# Mutating a nanobody against a ketosteroid isomerase-like protein

The starting design was a 121-residue nanobody that lay along a strand of its target, a ketosteroid isomerase-like protein from Nocardioidaceae, and reached onto a neighbouring helix. All structures and outcomes here are model predictions, so experiments might show something different.

Target sequence: MSSVTLTRYYAAVDAGDLDGAMALLAPDVRSAILLPGRAVRGEDRQALRDYLTGRGDVVRRHVPLRQTTDGDLEFVYGKVVEDEGTTTGYFLASVRIDEAGLIAAYQVAFDTELSLLPDA

Starting nanobody: QVQLVESGGGLVQPGGSLRLSCAASGFTFSEYVMNWVRQPPGKGLEWVSGISTNGKLLTYADSVEGRFTIIRDNDKKMVYLQMTSLKTEDTAVYYCARYKNMLQGHKLSHEGQGTQVTVSS

The two are predicted to dock like this:
């Protein structure tokens, strides 16, 4: 049930519904996006909107593969599929959900090669 | 006319600190993403760090993450690079640069003369 928030966030992002995605974030959400070769850090909700709009025109889907919760934390392991169905990498995302039900902190680490799962 | 003037470089020992400054003029500073790029001796430009227009989205190359901090002051039209735990590999001419977007893989460029940082024991 609690993992629904992070999955809903990705669904909104993937659909291009940035207003819907922002509505799931606390105004002062802190974020860390760890990509090959660089770290991206955001200090508020607008920072995440700026990150998402700055990624270019690639059609992108976040495909959840495993998920769990522990208290106010949600964890999603998944893959990213772009454009014509090409898997471009694998990620572990973690969020803390605040008392208002909003994402207050967001971490993701991305790897372009290693899948933890046999068929991924 | 657009001007970016870098300063604050110098000679430091490994483990030392420096704070670089970049003074901007000739454009609407607050509308641009600002970056630091560097050119090590005998090499091409290498991206170091970037900061969004309102200063809330920060990006760092893996080689400097945790050691360098990018800061901007829109009122003063300044961007800074606070460098700590400096390594010999950080030796380079450092430039500030302006871009339209944070994460574009565009060709690196610079408009100023840069400031020399030399890390040597």

Numbering is sequential along each chain and follows no antibody scheme. Binder residues Lys56, Leu58, Tyr60 and Asp62 formed backbone hydrogen bonds with target Glu43, Arg41, Ala39 and Gly37, respectively, much like paired antiparallel strands. Binder Leu57 sat between Val40 on the target strand and Ala47, Asp50 and Tyr51 on the helix, while binder Thr59 leaned on target Val40 and binder Trp47 on target Arg38. Salt bridges joined binder Lys56 to target Glu43 and binder Glu65 to target Arg41.

Each variant was built on the best design so far, the incumbent, and compared with it.

## L103P

L103P was predicted to weaken binding greatly. Binder Leu103 had only grazed target Arg38 and Gly54, yet with proline the complex could not be modelled reliably. Proline restricts the backbone, so it may have distorted this binding loop. The starting design remained the incumbent.

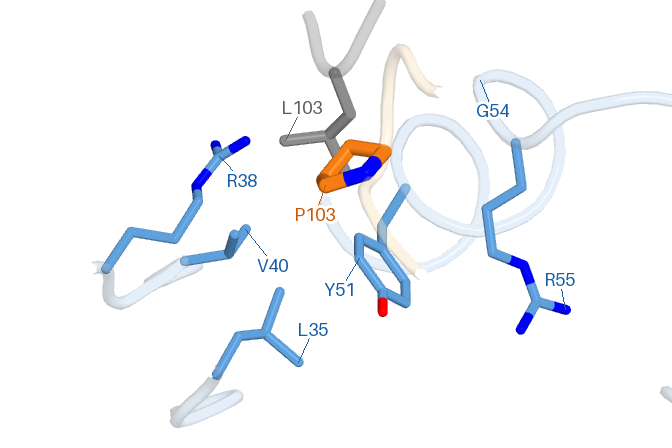
L103P near target Arg38, Val40, Tyr51 and Gly54, with the old side chain gray, the new one orange and target residues blue. Throughout, dashed lines are the polar contacts of just the one model drawn; some don't hold up in repeat predictions, and the text doesn't count them.

## L57Y

L57Y scored far below the starting design. Leucine had nestled between target Val40 and the helix, whereas the tyrosine variant found no convincing placement. A large ring with a polar tip probably did not fit that space.

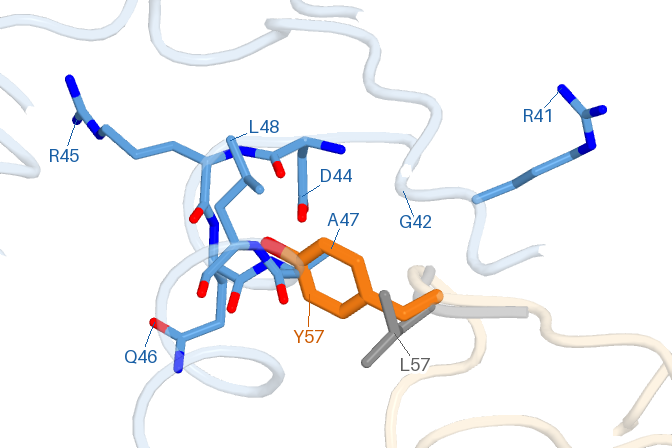
L57Y laid onto the earlier design's pose, near target Gly42, Asp44 and Ala47.

## L103F

With L103F, the modelled interaction got stronger. Where leucine had brushed target Arg38 and Gly54, phenylalanine rested against them and also reached Val40 and Tyr51. The broad, nonpolar ring probably covered this patch more fully, with side-chain-free Gly54 allowing a close approach. This variant became the incumbent.

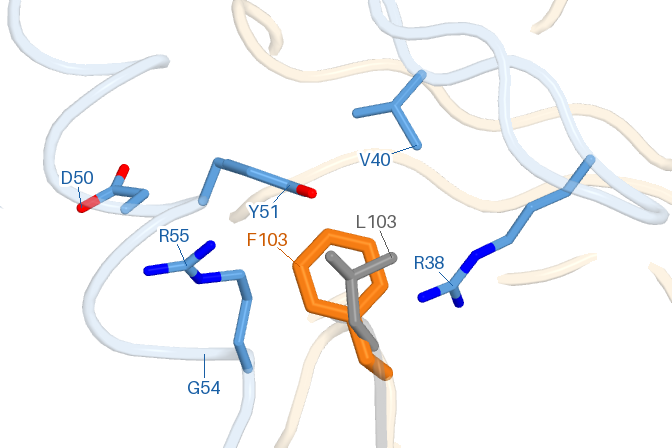
L103F with target Arg38, Val40, Tyr51 and Gly54.

## L58K

The L58K variant was expected to be a weaker binder than the new incumbent. Its backbone hydrogen bond to target Arg41 survived, so no lost contact explained the drop. Placing a positive charge near that arginine may have been unfavorable.

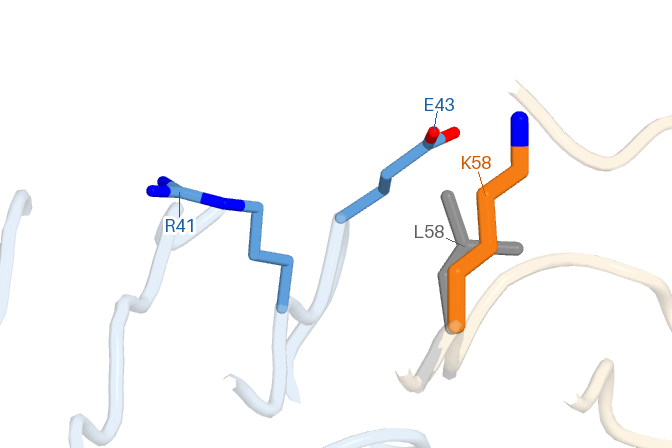
L58K beside target Arg41 and Glu43.

## T59L

T59L weakened the modelled interaction sharply and was dropped. Binder Thr59 had rested on target Val40, but with leucine the binding arrangement became uncertain. This position lay between residues that paired with the target backbone, where a longer side chain could have pushed the strands apart.

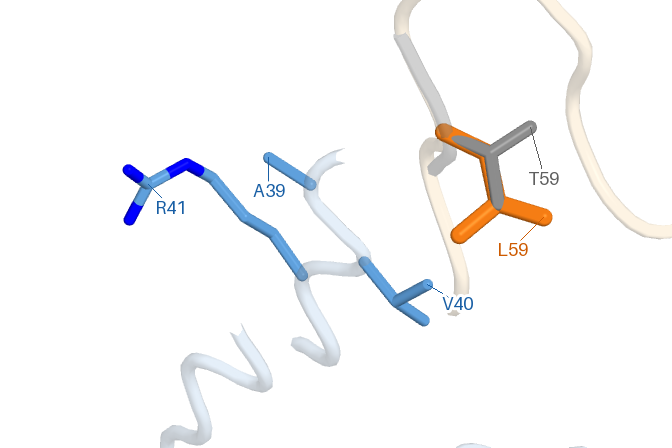
T59L laid onto the earlier design's pose, beside target Ala39, Val40 and Arg41.

## G105D

G105D scored above the incumbent. Neither glycine nor aspartate kept a consistent contact with the target, so the contacts did not explain the gain. Aspartate might have limited loop flexibility or attracted target Arg38 from a distance. The mutation was carried forward with L103F.

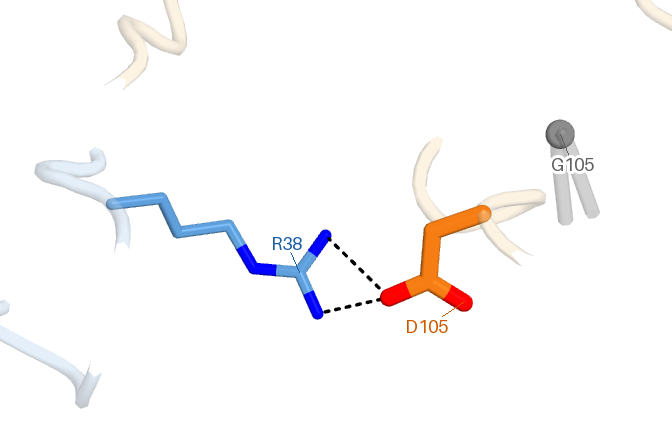
G105D with target Arg38.

## G55S

G55S was predicted to weaken binding and was not kept. Binder Gly55 had made glancing contact with target Glu43, and serine made no lasting contact. With so little lost, a plausible cause was that the backbone here preferred a conformation easier for glycine to adopt.

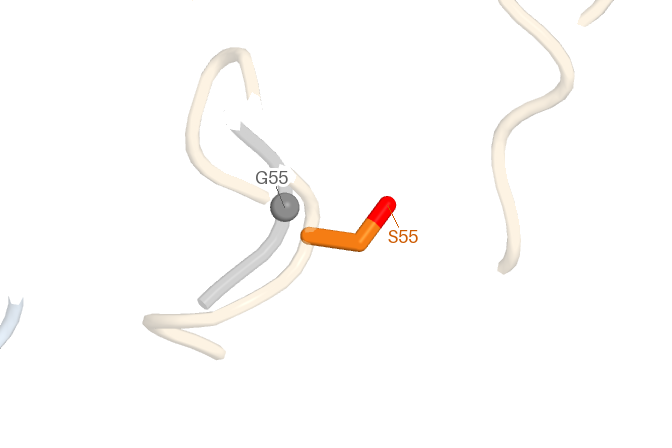
G55S, with no target residue close enough to be drawn.

## L57I

L57I scored far below the incumbent. The nanobody adopted a different pose, in which isoleucine still met target Val40, Asp50 and Tyr51 but no longer Ala47. Isoleucine matches leucine in size and greasiness but branches nearer the backbone, which suggested that this site was sensitive to shape.

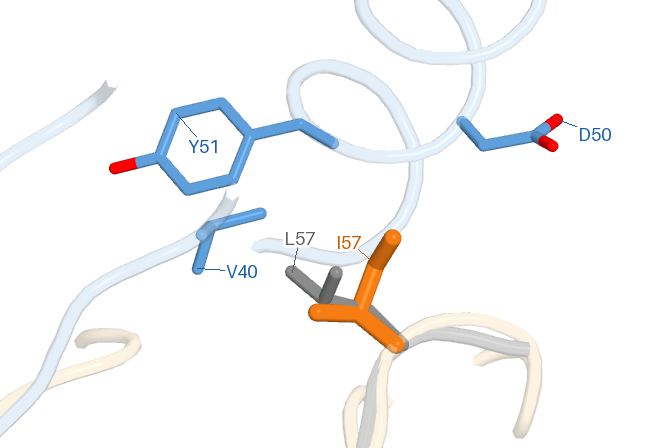
L57I with target Val40, Asp50 and Tyr51, the old binder laid onto the new pose.

## L58I

The modelled interaction became much weaker with L58I. Both residues made the same backbone hydrogen bond to target Arg41, leaving the loss unexplained by contacts. Isoleucine usually suits strands, but its branching may have crowded its neighbours here.

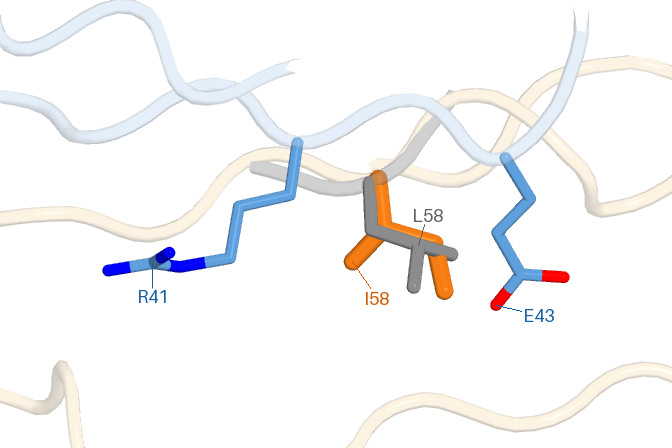
L58I beside target Arg41 and Glu43.

## K56E

K56E was expected to give a far weaker binder. Besides its backbone bond, binder Lys56 had lain against target Glu43 and Asp44 and formed a salt bridge with Glu43. The glutamate variant could not be placed with confidence, probably because an attraction to this acidic loop had turned into repulsion.

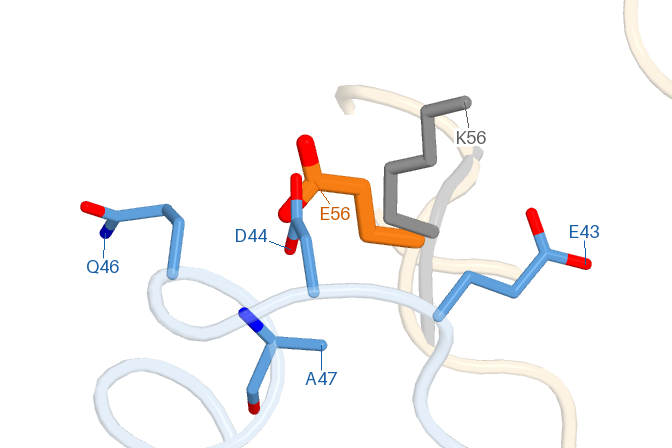
K56E laid onto the earlier design's pose, near target Glu43 and Asp44.

## F103Y

F103Y was predicted to weaken binding substantially. Tyrosine kept phenylalanine's contacts with target Arg38, Tyr51 and Gly54 and gained Arg55, but lost Val40. A hydroxyl is costly to bury without a partner, and it may have drawn the ring away from the nonpolar valine. The binder kept Phe103.

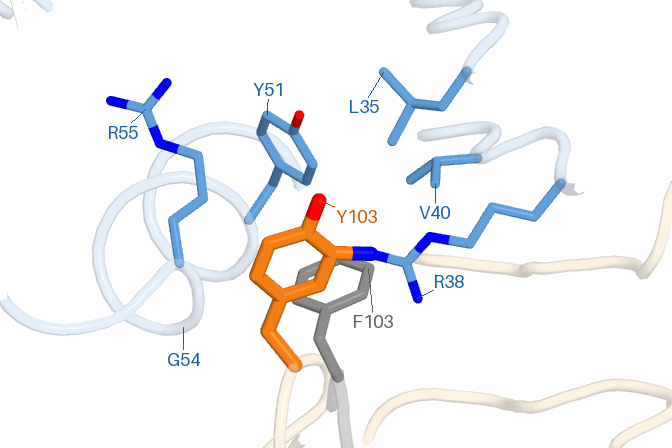
F103Y among target Arg38, Val40, Tyr51, Gly54 and Arg55.

## L58Y

L58Y was predicted to strengthen binding. Leucine had offered only its backbone hydrogen bond to target Arg41. Tyrosine retained that bond, lay against Arg41 and Glu43, and added a hydrogen bond to Glu43. A flat ring with a polar tip seemed well suited to these long, charged side chains. L58Y joined L103F and G105D in the incumbent.

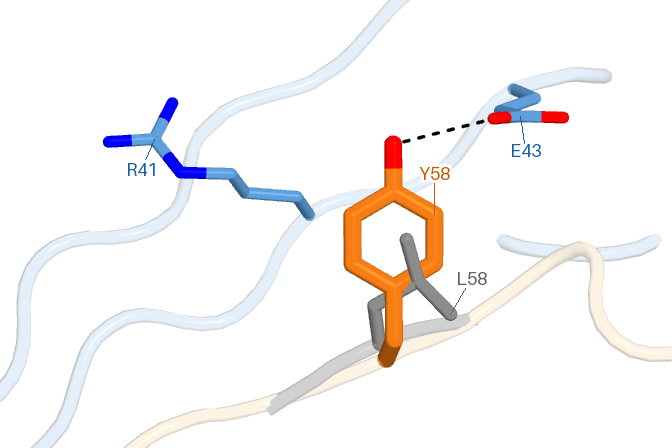
L58Y beside target Arg41 and Glu43.

## K56W

K56W scored far below this incumbent. Tryptophan preserved the backbone bond to target Glu43 and the packing against Glu43 and Asp44, but the salt bridge was gone. Together with K56E, this suggested that positive charge mattered here and that bulk could not replace it.

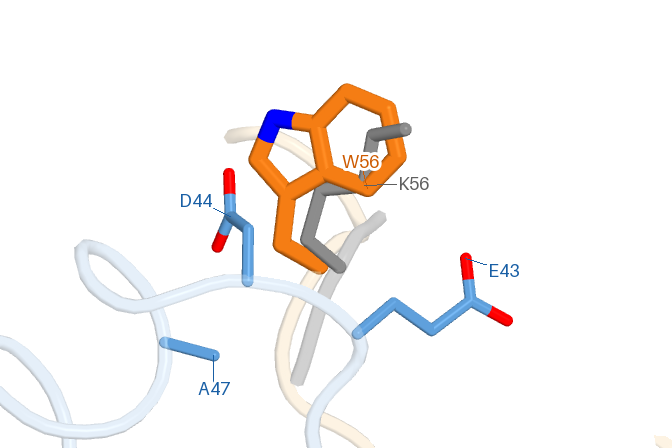
K56W with target Glu43, Asp44 and Ala47.

## L57V

L57V made the modelled interaction much weaker. Leucine had spanned the gap from target Val40 to Ala47, Asp50 and Tyr51, while valine yielded no dependable complex. It branches early, like isoleucine, and was probably also too short to fill the site.

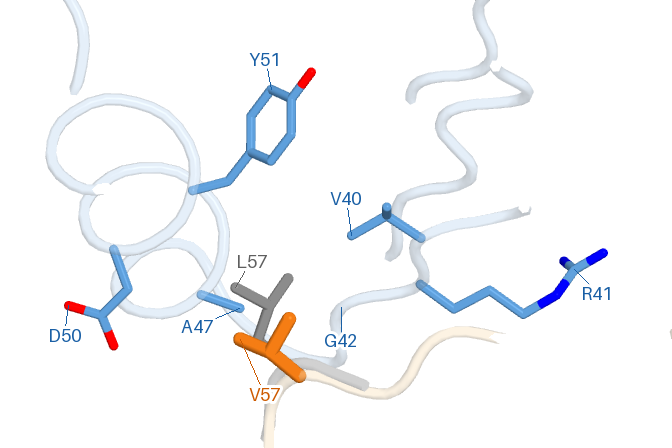
L57V with target Val40, Ala47, Asp50 and Tyr51.

## L57E

The L57E variant was expected to bind far more weakly than the incumbent. Leucine's fit between strand and helix gave way to an uncertain pose. In the same place, glutamate would presumably have buried a negative charge beside target Val40 and close to the like-charged Asp50.

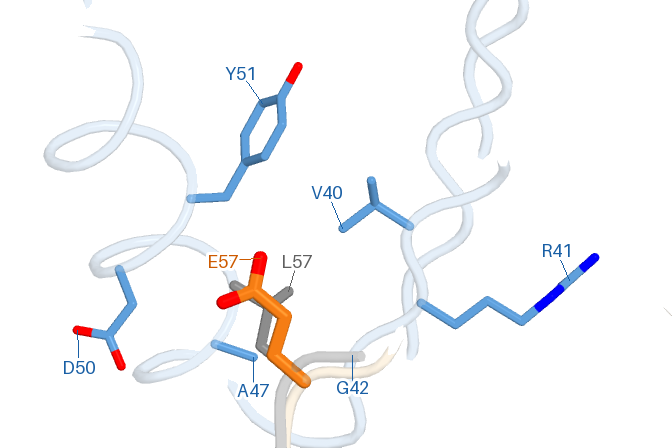
L57E near target Val40, Ala47, Asp50 and Tyr51.

## L57F

Predicted binding weakened steeply with L57F. Phenylalanine is nonpolar like the leucine that had packed between target Val40 and the helix, yet no trustworthy pose emerged. The ring itself seemed a poor fit, so the loss with L57Y was unlikely to have come from its hydroxyl alone.

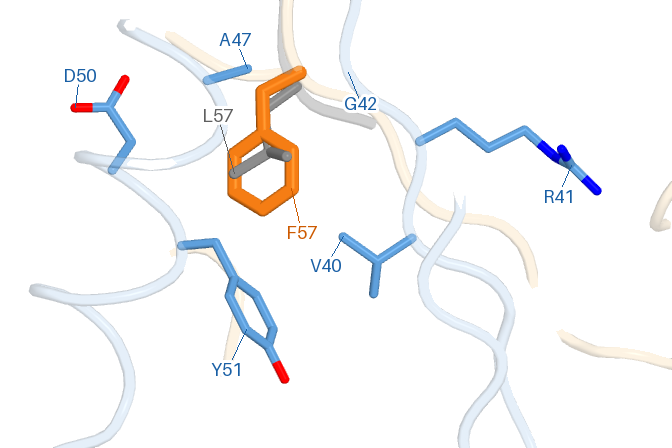
L57F among target Val40, Ala47, Asp50 and Tyr51.

## L57N

L57N scored far below the incumbent, and the nanobody's position on the target was unresolved. Asparagine roughly resembles leucine in outline, but its polar amide was probably a poor substitute for hydrocarbon against target Val40, Ala47 and Tyr51.

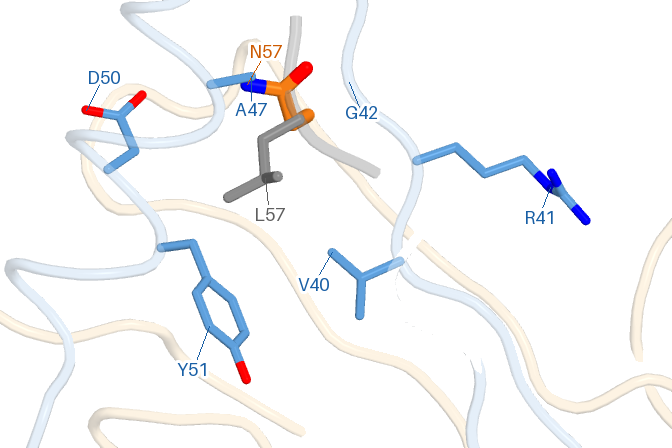
L57N with target Val40, Ala47, Asp50 and Tyr51.

## L58Y/L103F/G105D

The best design overall carried L58Y/L103F/G105D and was expected to be a much stronger binder than the start.

Final nanobody: QVQLVESGGGLVQPGGSLRLSCAASGFTFSEYVMNWVRQPPGKGLEWVSGISTNGKLYTYADSVEGRFTIIRDNDKKMVYLQMTSLKTEDTAVYYCARYKNMFQDHKLSHEGQGTQVTVSS

Its interface was confidently predicted and retained the original backbone pairing and salt bridges. Binder Tyr58 engaged target Arg41 and Glu43, while binder Phe103 covered target Val40, Tyr51 and Gly54, though its earlier packing against Arg38 was no longer seen.

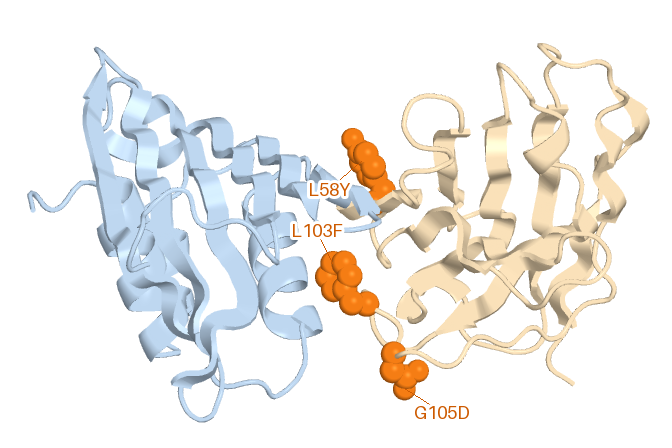
The whole final complex, with the target pale blue, the binder pale orange and the side chains changed by L58Y/L103F/G105D as orange spheres.

Against this target, the predictions favored a binder that paired its backbone with the stretch from Gly37 to Glu43 and placed nonpolar side chains between Val40 and the helix. On the binder, that meant leucine at 57, where every replacement tried fared far worse, and phenylalanine at 103. Facing the target's charged residues, they favored lysine at 56 and tyrosine at 58. Compact threonine at 59, glycine at 55 and aspartate at 105 were also preferred, each on a single comparison. Binder Trp47, Tyr60, Asp62 and Glu65 contributed contacts but were never varied.

The changes to avoid, by these predictions, were altering the size, branching or polarity of binder Leu57, removing the positive charge at 56, and introducing lysine or isoleucine at 58, leucine at 59, serine at 55, or proline or tyrosine at 103.